# Designing a nanobody against a Photorhabdus Lar protein

The target is a Lar family restriction alleviation protein from Photorhabdus.

Target sequence: MKDELNLPCECGGTAVLCWSLWGDKYSYRHKCVRCQDESISYDTPEESASAWMKRMSEAIENHFKTQ

Starting nanobody, numbered sequentially like the target: QVQLVESGGGLVQAGGSLRLSCAASGLTSSIALMGWFRQAPGKEREFVAAITSYGITEYADSVKGRFTISRDNSKNTQYLQMNSLKPEDTAVYYCAAVELDSGDSSSVSYYWGQGTQVTVSS

In silico complex, binder last:
């Protein structure tokens, strides 16, 4: 069973897992509670988390370059 | 003050394995994300792998299937197991961490280490 995750946002806030039910199918996305930036929807929480992590790895890399 | 200390680098023959470690100290809260970046001579620094506190991982395509990232949350330590090493994996490997303030979720702190050399000979 995969863990549901809060993830960091590049703005300094926390991105939370959101989900919606349409008929009998769930979709999942991450949304930052601070800056309201959000991802597109995915079929699984894992896909949503992985996509958000790719954004964060780019943000860490950019932060590292400017230091 | 948070500090990241890398270890485990060295010289290894192609096809060999190394295990890198990165320990974080001086934390005021939990580390939400840890990862590794590398820089080969004459190249830009590139992403290698990252892991969350809940064990969700992400890898660069060039290392998938060969490298495995893990972490021990009780020690705030992450590990990079590097198998089937190739000469093109030769680089300085940098540990990175993102600390999220659990109190108000309003700030993110970025940390990175000094780097550890990995050299893979043919």
């Amino acid at each position: 069973m995969k863990d549901e995750l809060n993830l960091p946002c590049e703005c300094g806030g926390t991105a939370v897992l959101c989900w919606s039910l349409w008929g009998d199918k769930y979709s999942y996305r991450h949304k930052c509670v601070r800056c309201q930036d959000e991802s597109i929807s995915y079929d699984t929480p894992e896909e949503s988390a992985s996509a958000w992590m790719k954004r964060m790895s780019e943000a860490i890399e950019n932060h590292f370059k400017t230091q | 003050q948070v500090q990241l200390v890398e270890s485990g680098g060295g010289l290894v023959q192609a096809g060999g394995s190394l295990r890198l470690s990165c320990a974080a100290s001086g934390l005021t809260s939990s580390i939400a994300l840890m990862g590794w970046f590398r820089q080969a001579p004459g190249k830009e620094r590139e992403f290698v792998a990252a892991i969350t506190s809940y064990g969700i991982t992400e890898y660069a395509d060039s290392v998938k299937g060969r490298f495995t990232i893990s972490r021990d949350n009780s020690k705030n330590t992450q590990y990079l197991q590097m198998n089937s090493l190739k000469p093109e994996d030769t680089a300085v490997y940098y540990c990175a961490a993102v600390e999220l303030d659990s109190g108000d979720s309003s700030s993110v702190s970025y940390y990175w280490g000094q780097g550890t050399q990995v050299t893979v000979s043919s």

All structures and binding outcomes here are computed predictions, and none has been tested experimentally.

## CDR3 serines

Step 1 makes S106E in the binder's CDR3. The starting design has no reliable pose, so Ser106 has no assignable partner. Carrying S106E, the binder is predicted to bind about as well as the incumbent, meaning the best design so far. The pose stays uncertain, and the change is dropped.

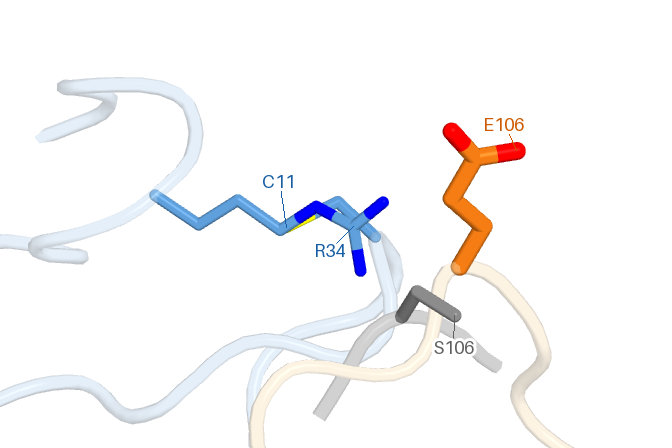
S106E near target Cys11 and Arg34, with the old binder overlaid on the new pose, the old side chain gray, the new one orange and target residues blue. These views use one predicted model apiece and draw its polar contacts as dashes; the discussion ignores those that don't recur across predictions.

Step 2 tries S107R next door, again with no contacts to go on. Predicted binding is unchanged. A positive charge here settles the pose no better than the negative one did, so the incumbent stays.

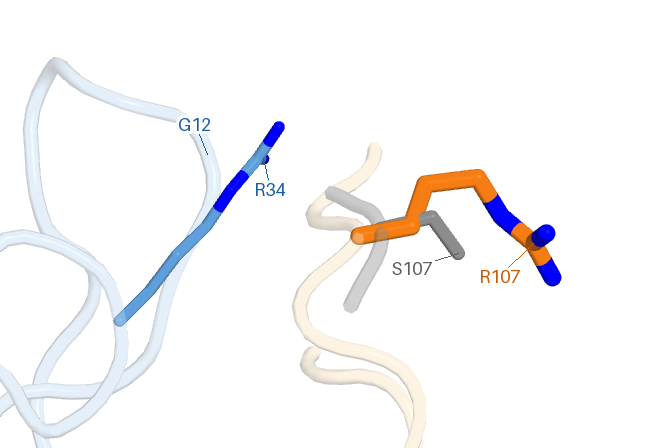
S107R with target Gly12 and Arg34.

## CDR2 and the target's helical face

Step 3 combines A50I and I56V in CDR2 with S107G, still without a trustworthy starting pose. Against the incumbent, the variant is predicted to bind tighter, and all three changes carry forward. Ile50 packs against the target's helical Met53 and Ser57, Val56 meets Leu7 and Met53, and Gly107 grazes Gly12. Hydrophobic packing around Met53 plausibly anchors the binder, though no single change can take the credit.

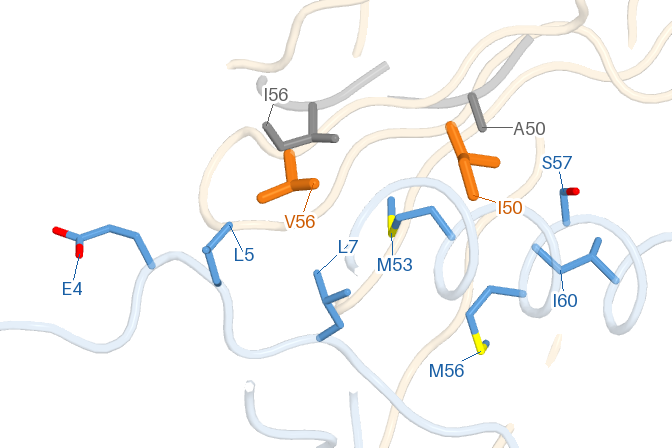
I56V and A50I with target residues including Leu7, Met53 and Ser57.

Step 4 is T52S, at a threonine resting on target Met53. Carrying it, the binder forms a stronger predicted interaction and becomes the incumbent. Ser52 only brushes target Leu7 and Met53. Binder Leu100 gains target Pro8, while binder Phe47 loses a backbone hydrogen bond to Glu61. Removing the methyl may let the surrounding surfaces seat better.

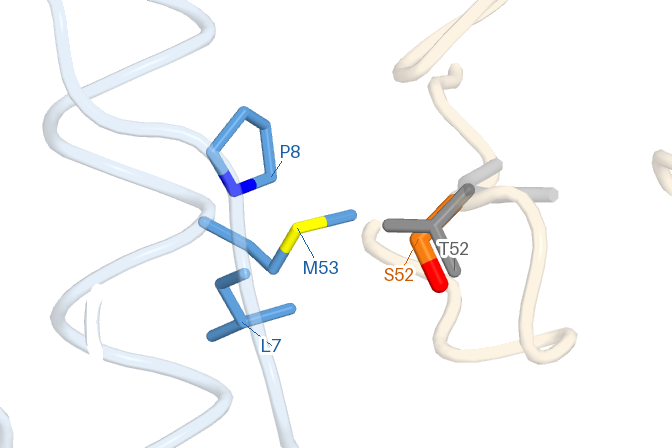
T52S with target Leu7, Pro8 and Met53.

Step 5 makes Y111F at a CDR3 tyrosine with no lasting target contact. Modelled binding is preserved, and the incumbent stays. Phe111 finds no partner either, so the hydroxyl seems dispensable. The binder's Glu44 and Asp101 lose salt bridges to target Lys65 and Arg34, with no evident net cost.

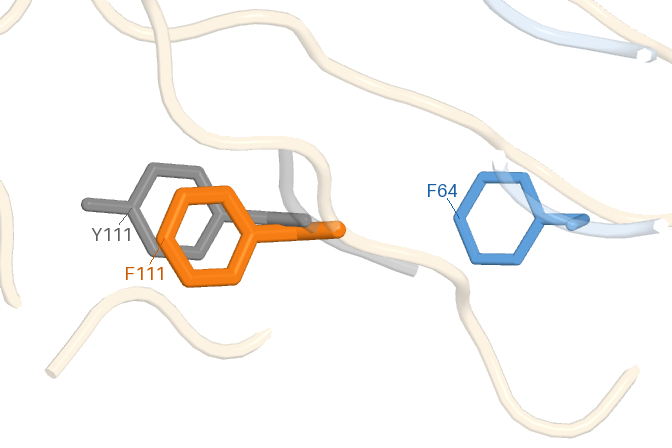
Y111F with target Phe64.

Step 6 combines I50A, V56L and G107S. Ile50 sits on target Met53 and Ser57, Val56 on Leu5, Leu7 and Met53, and Gly107 skims Cys11, Gly12 and Arg34. The variant is expected to bind more weakly than the incumbent and is dropped. Ala50 hardly reaches its partners, Leu56 keeps only Leu5, and Ser107 grazes Gly12. Thinner packing on Met53 is a likely cause, but the changes aren't separated.

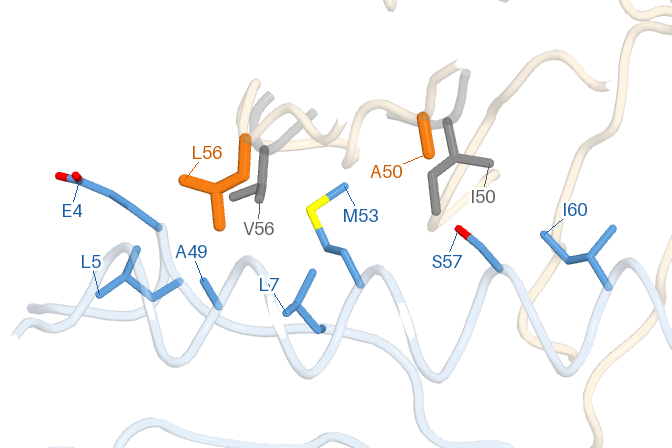
V56L and I50A with target residues including Leu5, Leu7, Met53 and Ser57.

Step 7 tries V56Y alone, replacing the valine among target Leu5, Leu7 and Met53. With tyrosine, the predicted interaction is weaker than the incumbent's. The ring contacts target Leu5, Ala49, Ser50 and Met53, and Tyr56 hydrogen bonds to the backbone of Glu46 and Ser50. However, it gives up Leu7, and binder Glu58 comes off Met53. Its bulk probably disturbs neighboring packing by more than the new bonds repay.

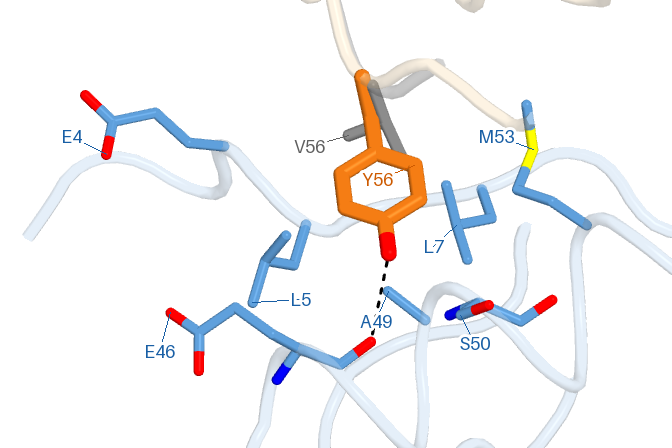
V56Y with target residues including Leu5, Glu46, Ser50 and Met53.

Step 8 is I51V, at a residue just skimming target Met53. Predicted binding holds level, so Ile51 stays. Valine makes the same faint contact, suggesting the extra carbon matters little.

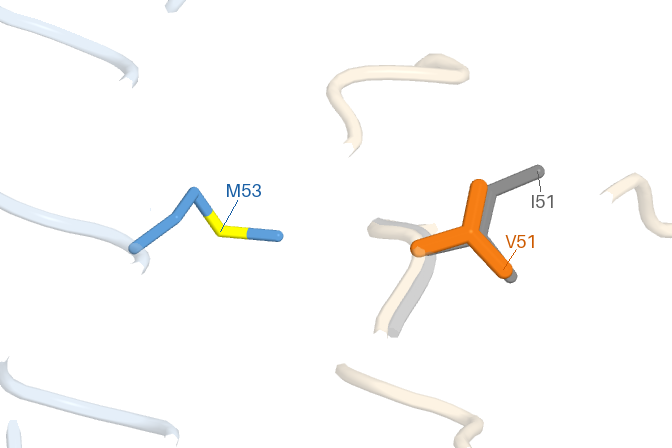
I51V with target Met53.

## CDR2 and CDR3 around the target's N-terminal region

Step 9 joins V56Y with D101Q and V108Q. Val56 has its hydrophobic partners, Asp101 forms a salt bridge with target Arg34, and Val108 lies on Glu10. Versus the incumbent, this variant is predicted to bind far more weakly. Tyr56 again reaches target Ala49 and Ser50, Gln101 has no stable partner, and Gln108 hydrogen bonds to the Cys9 backbone while touching Glu10 and Gly12. Binder Glu58 loses Met53, and Leu100 loses Pro8. The drop exceeds that of V56Y alone, so the glutamines probably add to the cost.

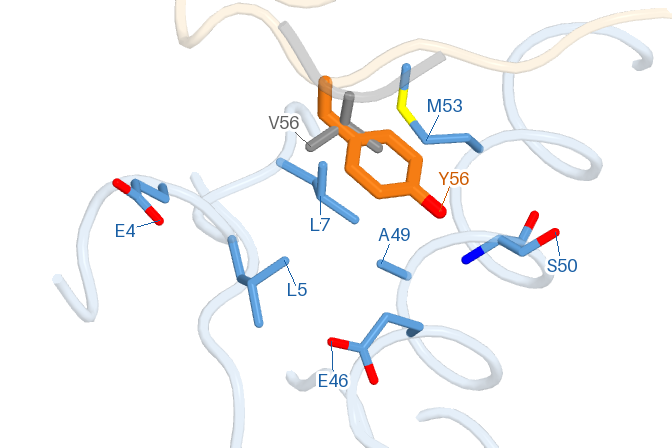
V56Y with target residues including Leu7, Ala49, Ser50 and Met53.

Step 10 brings Y54F, G107D and V108L. Tyr54 lies against target Asp3 and Glu4, Gly107 lightly meets Cys11, Gly12 and Arg34, and Val108 contacts Glu10. Carrying these, the binder matches the incumbent in predicted binding, and none is kept. Phe54 shifts to target Asn6, Asp107 has no steady partner, and Leu108 covers Glu10 and Gly12. Binder Ser105 gains a backbone hydrogen bond to Arg34 as Asp101 loses its bridge, so gains and losses may cancel.

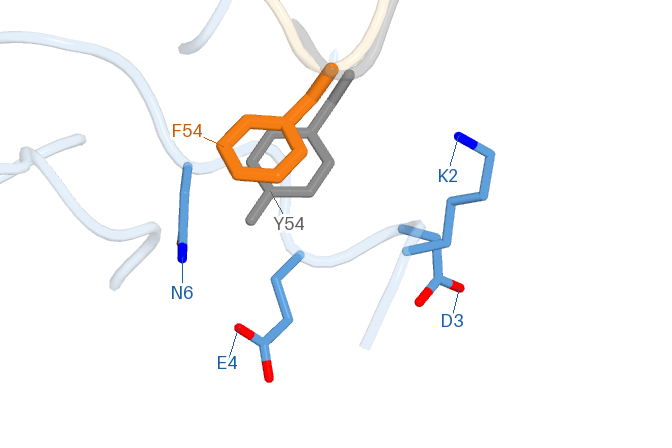
Y54F with target Lys2, Asp3, Glu4 and Asn6.

Step 11 makes V56R, G107H and Y110T. Val56 and Gly107 sit as before, and Tyr110 rests on the target's helical Ile60 and His63. Predicted binding is severely impaired, and the set is rejected. No reliable pose remains to inspect. A charge in a hydrophobic patch and the loss of an aromatic contact are both plausible causes.

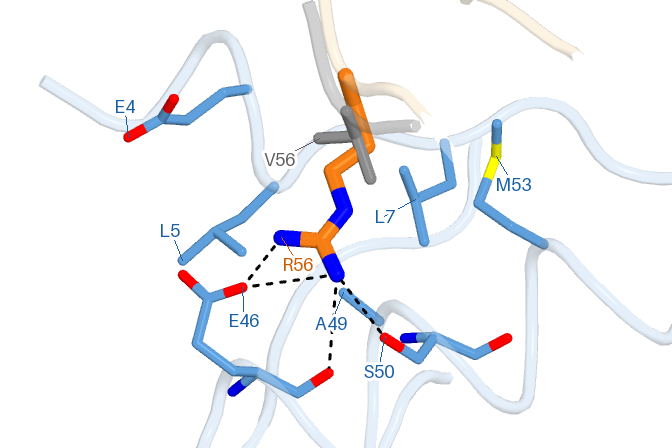
V56R with target residues including Leu5, Leu7 and Met53.

## The edges of the interface

Step 12 is A96D at the base of CDR3, where alanine brushes target Ile60 and Phe64. The variant is modelled as a weaker binder than the incumbent. Asp96 keeps only a faint contact with Ile60, and the salt bridges to target Lys65 and Arg34 disappear. A carboxylate is probably costly to bury beside these nonpolar side chains.

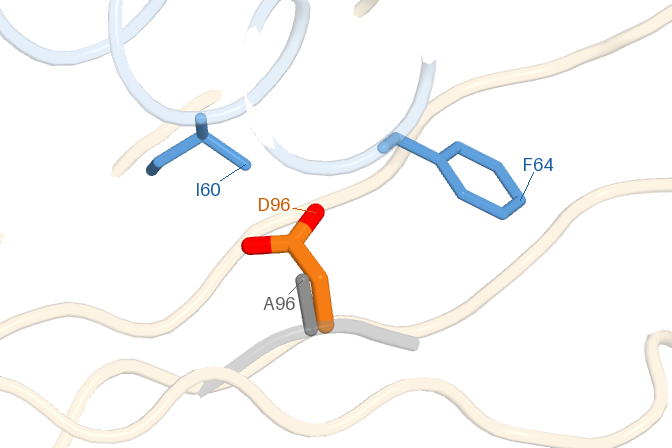
A96D with target Ile60 and Phe64.

Step 13 tries S106D, where serine now grazes target Arg34. With aspartate, the computed interaction matches the incumbent's, so serine stays. Asp106 skims target Cys11 and Gly12 without pairing with Arg34, and binder Glu58 loses its salt bridge to Lys54. As in step 1, an acid here seems to offer nothing.

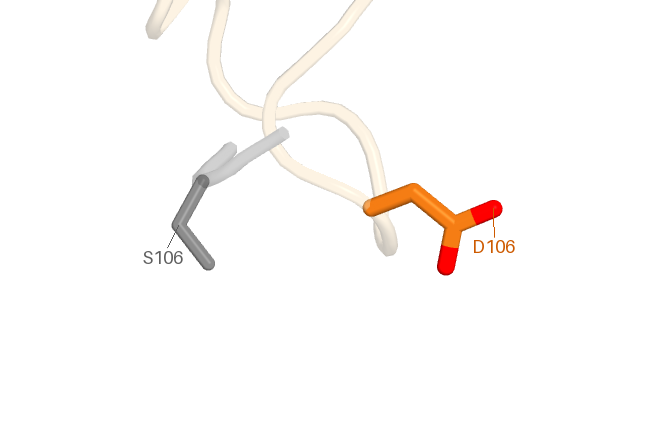
S106D with the old binder overlaid on the new pose and no target residue close enough to draw.

Step 14 makes Y54G, removing the ring that lies on target Asp3 and Glu4. Predicted binding improves, giving a new incumbent. Gly54 scarcely touches Glu4, but binder Ser52 now packs against target Met53. Since phenylalanine brought no gain in step 10, shedding the ring or freeing the backbone may help CDR2 settle.

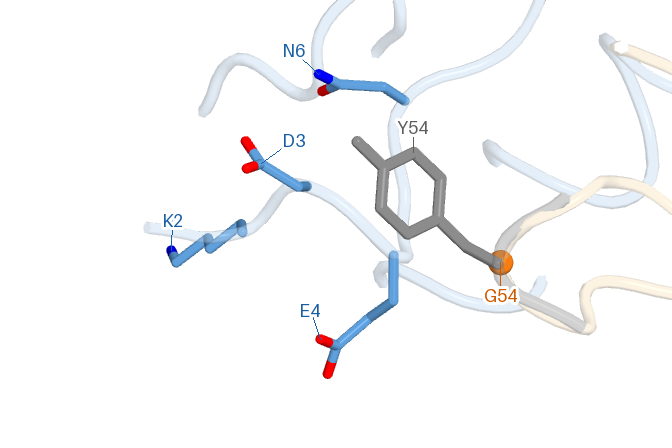
Y54G with target Lys2, Asp3, Glu4 and Asn6.

## Between the target's strands and helix

Step 15 combines S29G, S106G and V108F. Ser29 in CDR1 has no steady partner, Ser106 grazes target Arg34, and Val108 touches Glu10. Against the incumbent, the variant is predicted to bind tighter, and all three are kept. Gly29 stays unengaged and Gly106 brushes Cys11 and Arg34, while Phe108 spans target Pro8, Cys9, Glu10 and Met56.

Binder Ile50 also reaches Met56. Gly107 forms a backbone-to-backbone hydrogen bond with target Cys11, and Gly103 a backbone hydrogen bond to Arg34, although Asp101's bridge goes. The ring may fill a gap between strand and helix while the glycines let the loop approach, but their shares are unknown.

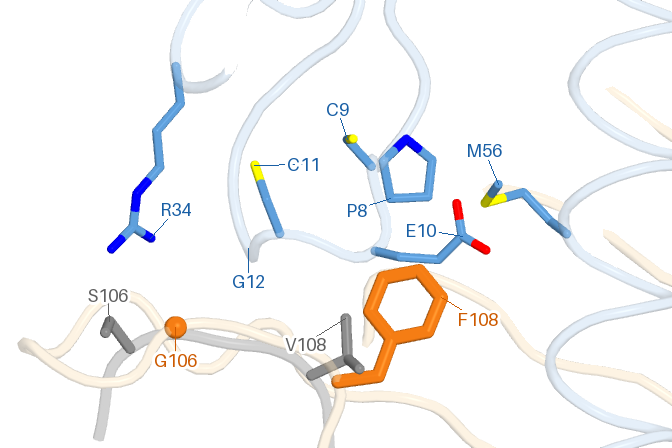
V108F and S106G with target residues including Pro8, Glu10, Cys11, Arg34 and Met56.

Step 16 applies S52T, G106S and G107S. Ser52 rests on target Met53, Gly106 skims Cys11 and Arg34, and Gly107 bonds to Cys11. Carrying these reversions, the binder has a much weaker predicted interaction, and they are discarded. Thr52 contacts Pro8 and Met53, Ser106 keeps the light contacts, and Ser107 loses the hydrogen bond. Binder Ala32, Leu33 and Ile50 lose target Pro8, Met53 and Met56, respectively. Slightly larger side chains may together prevent a close fit.

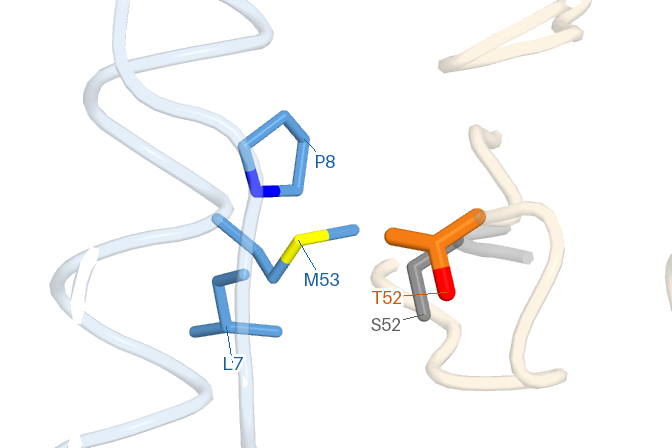
S52T with target Leu7, Pro8 and Met53.

Step 17 makes S52F, E58Q and Y110L. Ser52 touches target Met53, and Tyr110 covers Ile60 and His63. Glu58 lies against target Met53 and Lys54, with a hydrogen bond to Ser50 and a salt bridge to Lys54. Expected binding falls sharply, and the incumbent stays. With no dependable pose, I can't separate crowding at 52 from the lost charge or the lost ring.

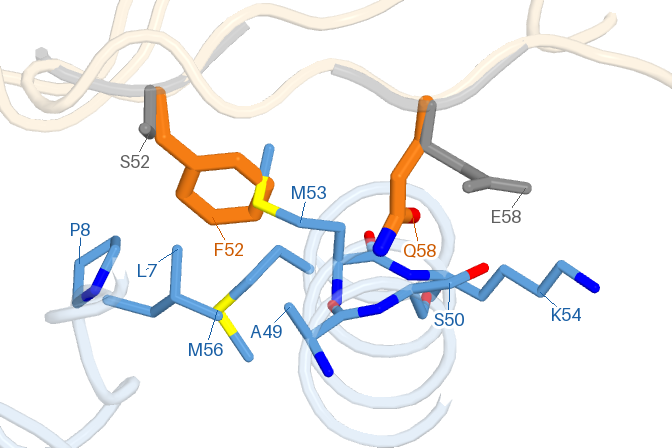
E58Q and S52F overlaid on the earlier design's pose, with target residues including Ser50, Met53 and Lys54.

Step 18 is V98T, at a CDR3 valine packed against target Ile60. Compared with the incumbent, the variant is predicted to bind more weakly. Thr98 still meets Ile60, and binder Leu33 joins it, but Val56, Ala96 and Leu100 lose target Leu5, Phe64 and Pro8, respectively. The shape is similar, so a hydroxyl in nonpolar surroundings is the likely problem.

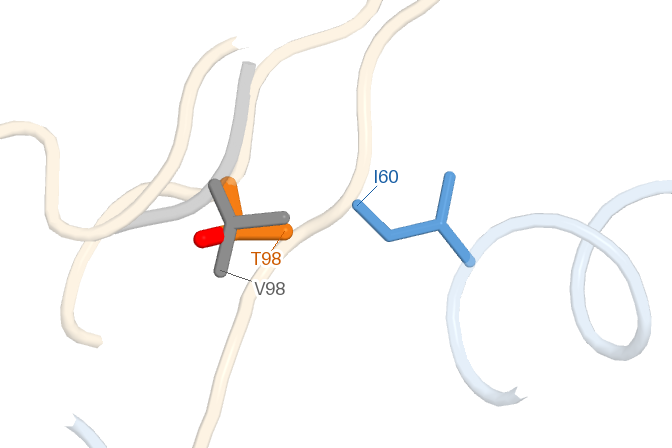
V98T with target Ile60.

Step 19 tries F108R, replacing the ring across target Pro8, Cys9, Glu10 and Met56. With arginine, the modelled interaction is far weaker than the incumbent's. Arg108 hydrogen bonds to the Cys9 backbone and touches Glu10 and Gly12, but forms no salt bridge and leaves Pro8 and Met56. Binder Ile50 and Leu100 lose packing too. Polar contacts apparently can't replace the ring's hydrophobic coverage.

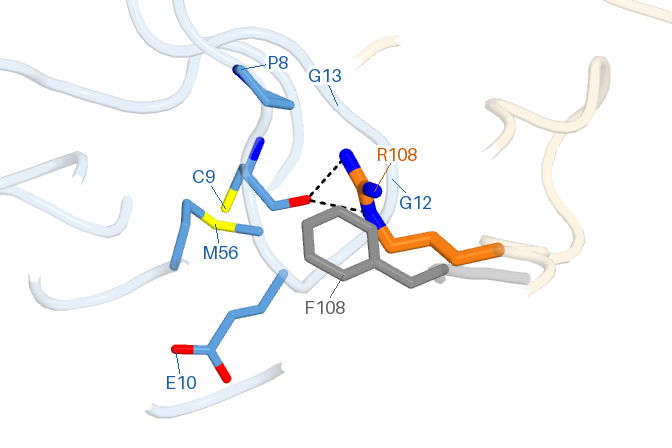
F108R with target residues including Pro8, Cys9, Glu10 and Met56.

## What this target wants

The best design comes from step 15 and carries S29G, A50I, T52S, Y54G, I56V, S106G, S107G and V108F. It has a confident pose and far better predicted binding than the start.

Final sequence: QVQLVESGGGLVQAGGSLRLSCAASGLTGSIALMGWFRQAPGKEREFVAIISSGGVTEYADSVKGRFTISRDNSKNTQYLQMNSLKPEDTAVYYCAAVELDSGDSGGFSYYWGQGTQVTVSS

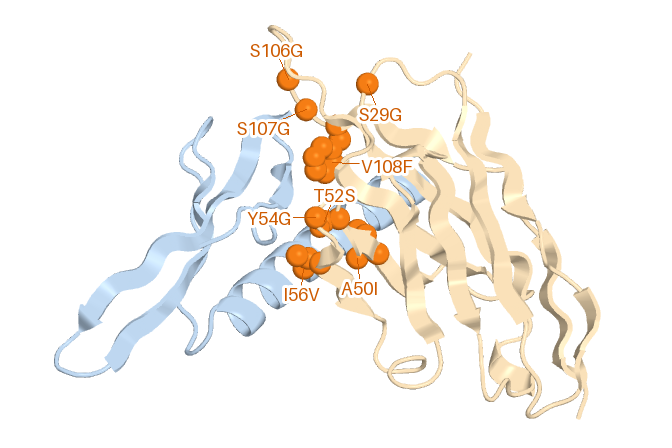
The final complex, with the target pale blue, the binder pale orange and side chains that differ from the start as orange spheres.

The predictions favor hydrophobic coverage of the target's helical face. Binder Leu33, Ile50 and a compact Val56 surround Met53, with Glu58 pairing with target Lys54 alongside. Further along, nonpolar Ala96 and Val98 join Tyr110 and framework Phe37 and Trp112 over the target's Ile60, His63 and Phe64. Binder Leu100 and an aromatic Phe108 cover target Pro8, and the ring also reaches Met56.

Small residues are favored around that core: serine at binder position 52, glycine at 54 and, on evidence from combined changes only, glycines at 106 and 107, where the CDR3 backbone approaches target Cys11.

The predictions argue against bulk at binder position 56, a charge at 96, a hydroxyl at 98 and arginine at 108. Here, added hydrogen bonds repeatedly fail to make up for lost hydrophobic packing.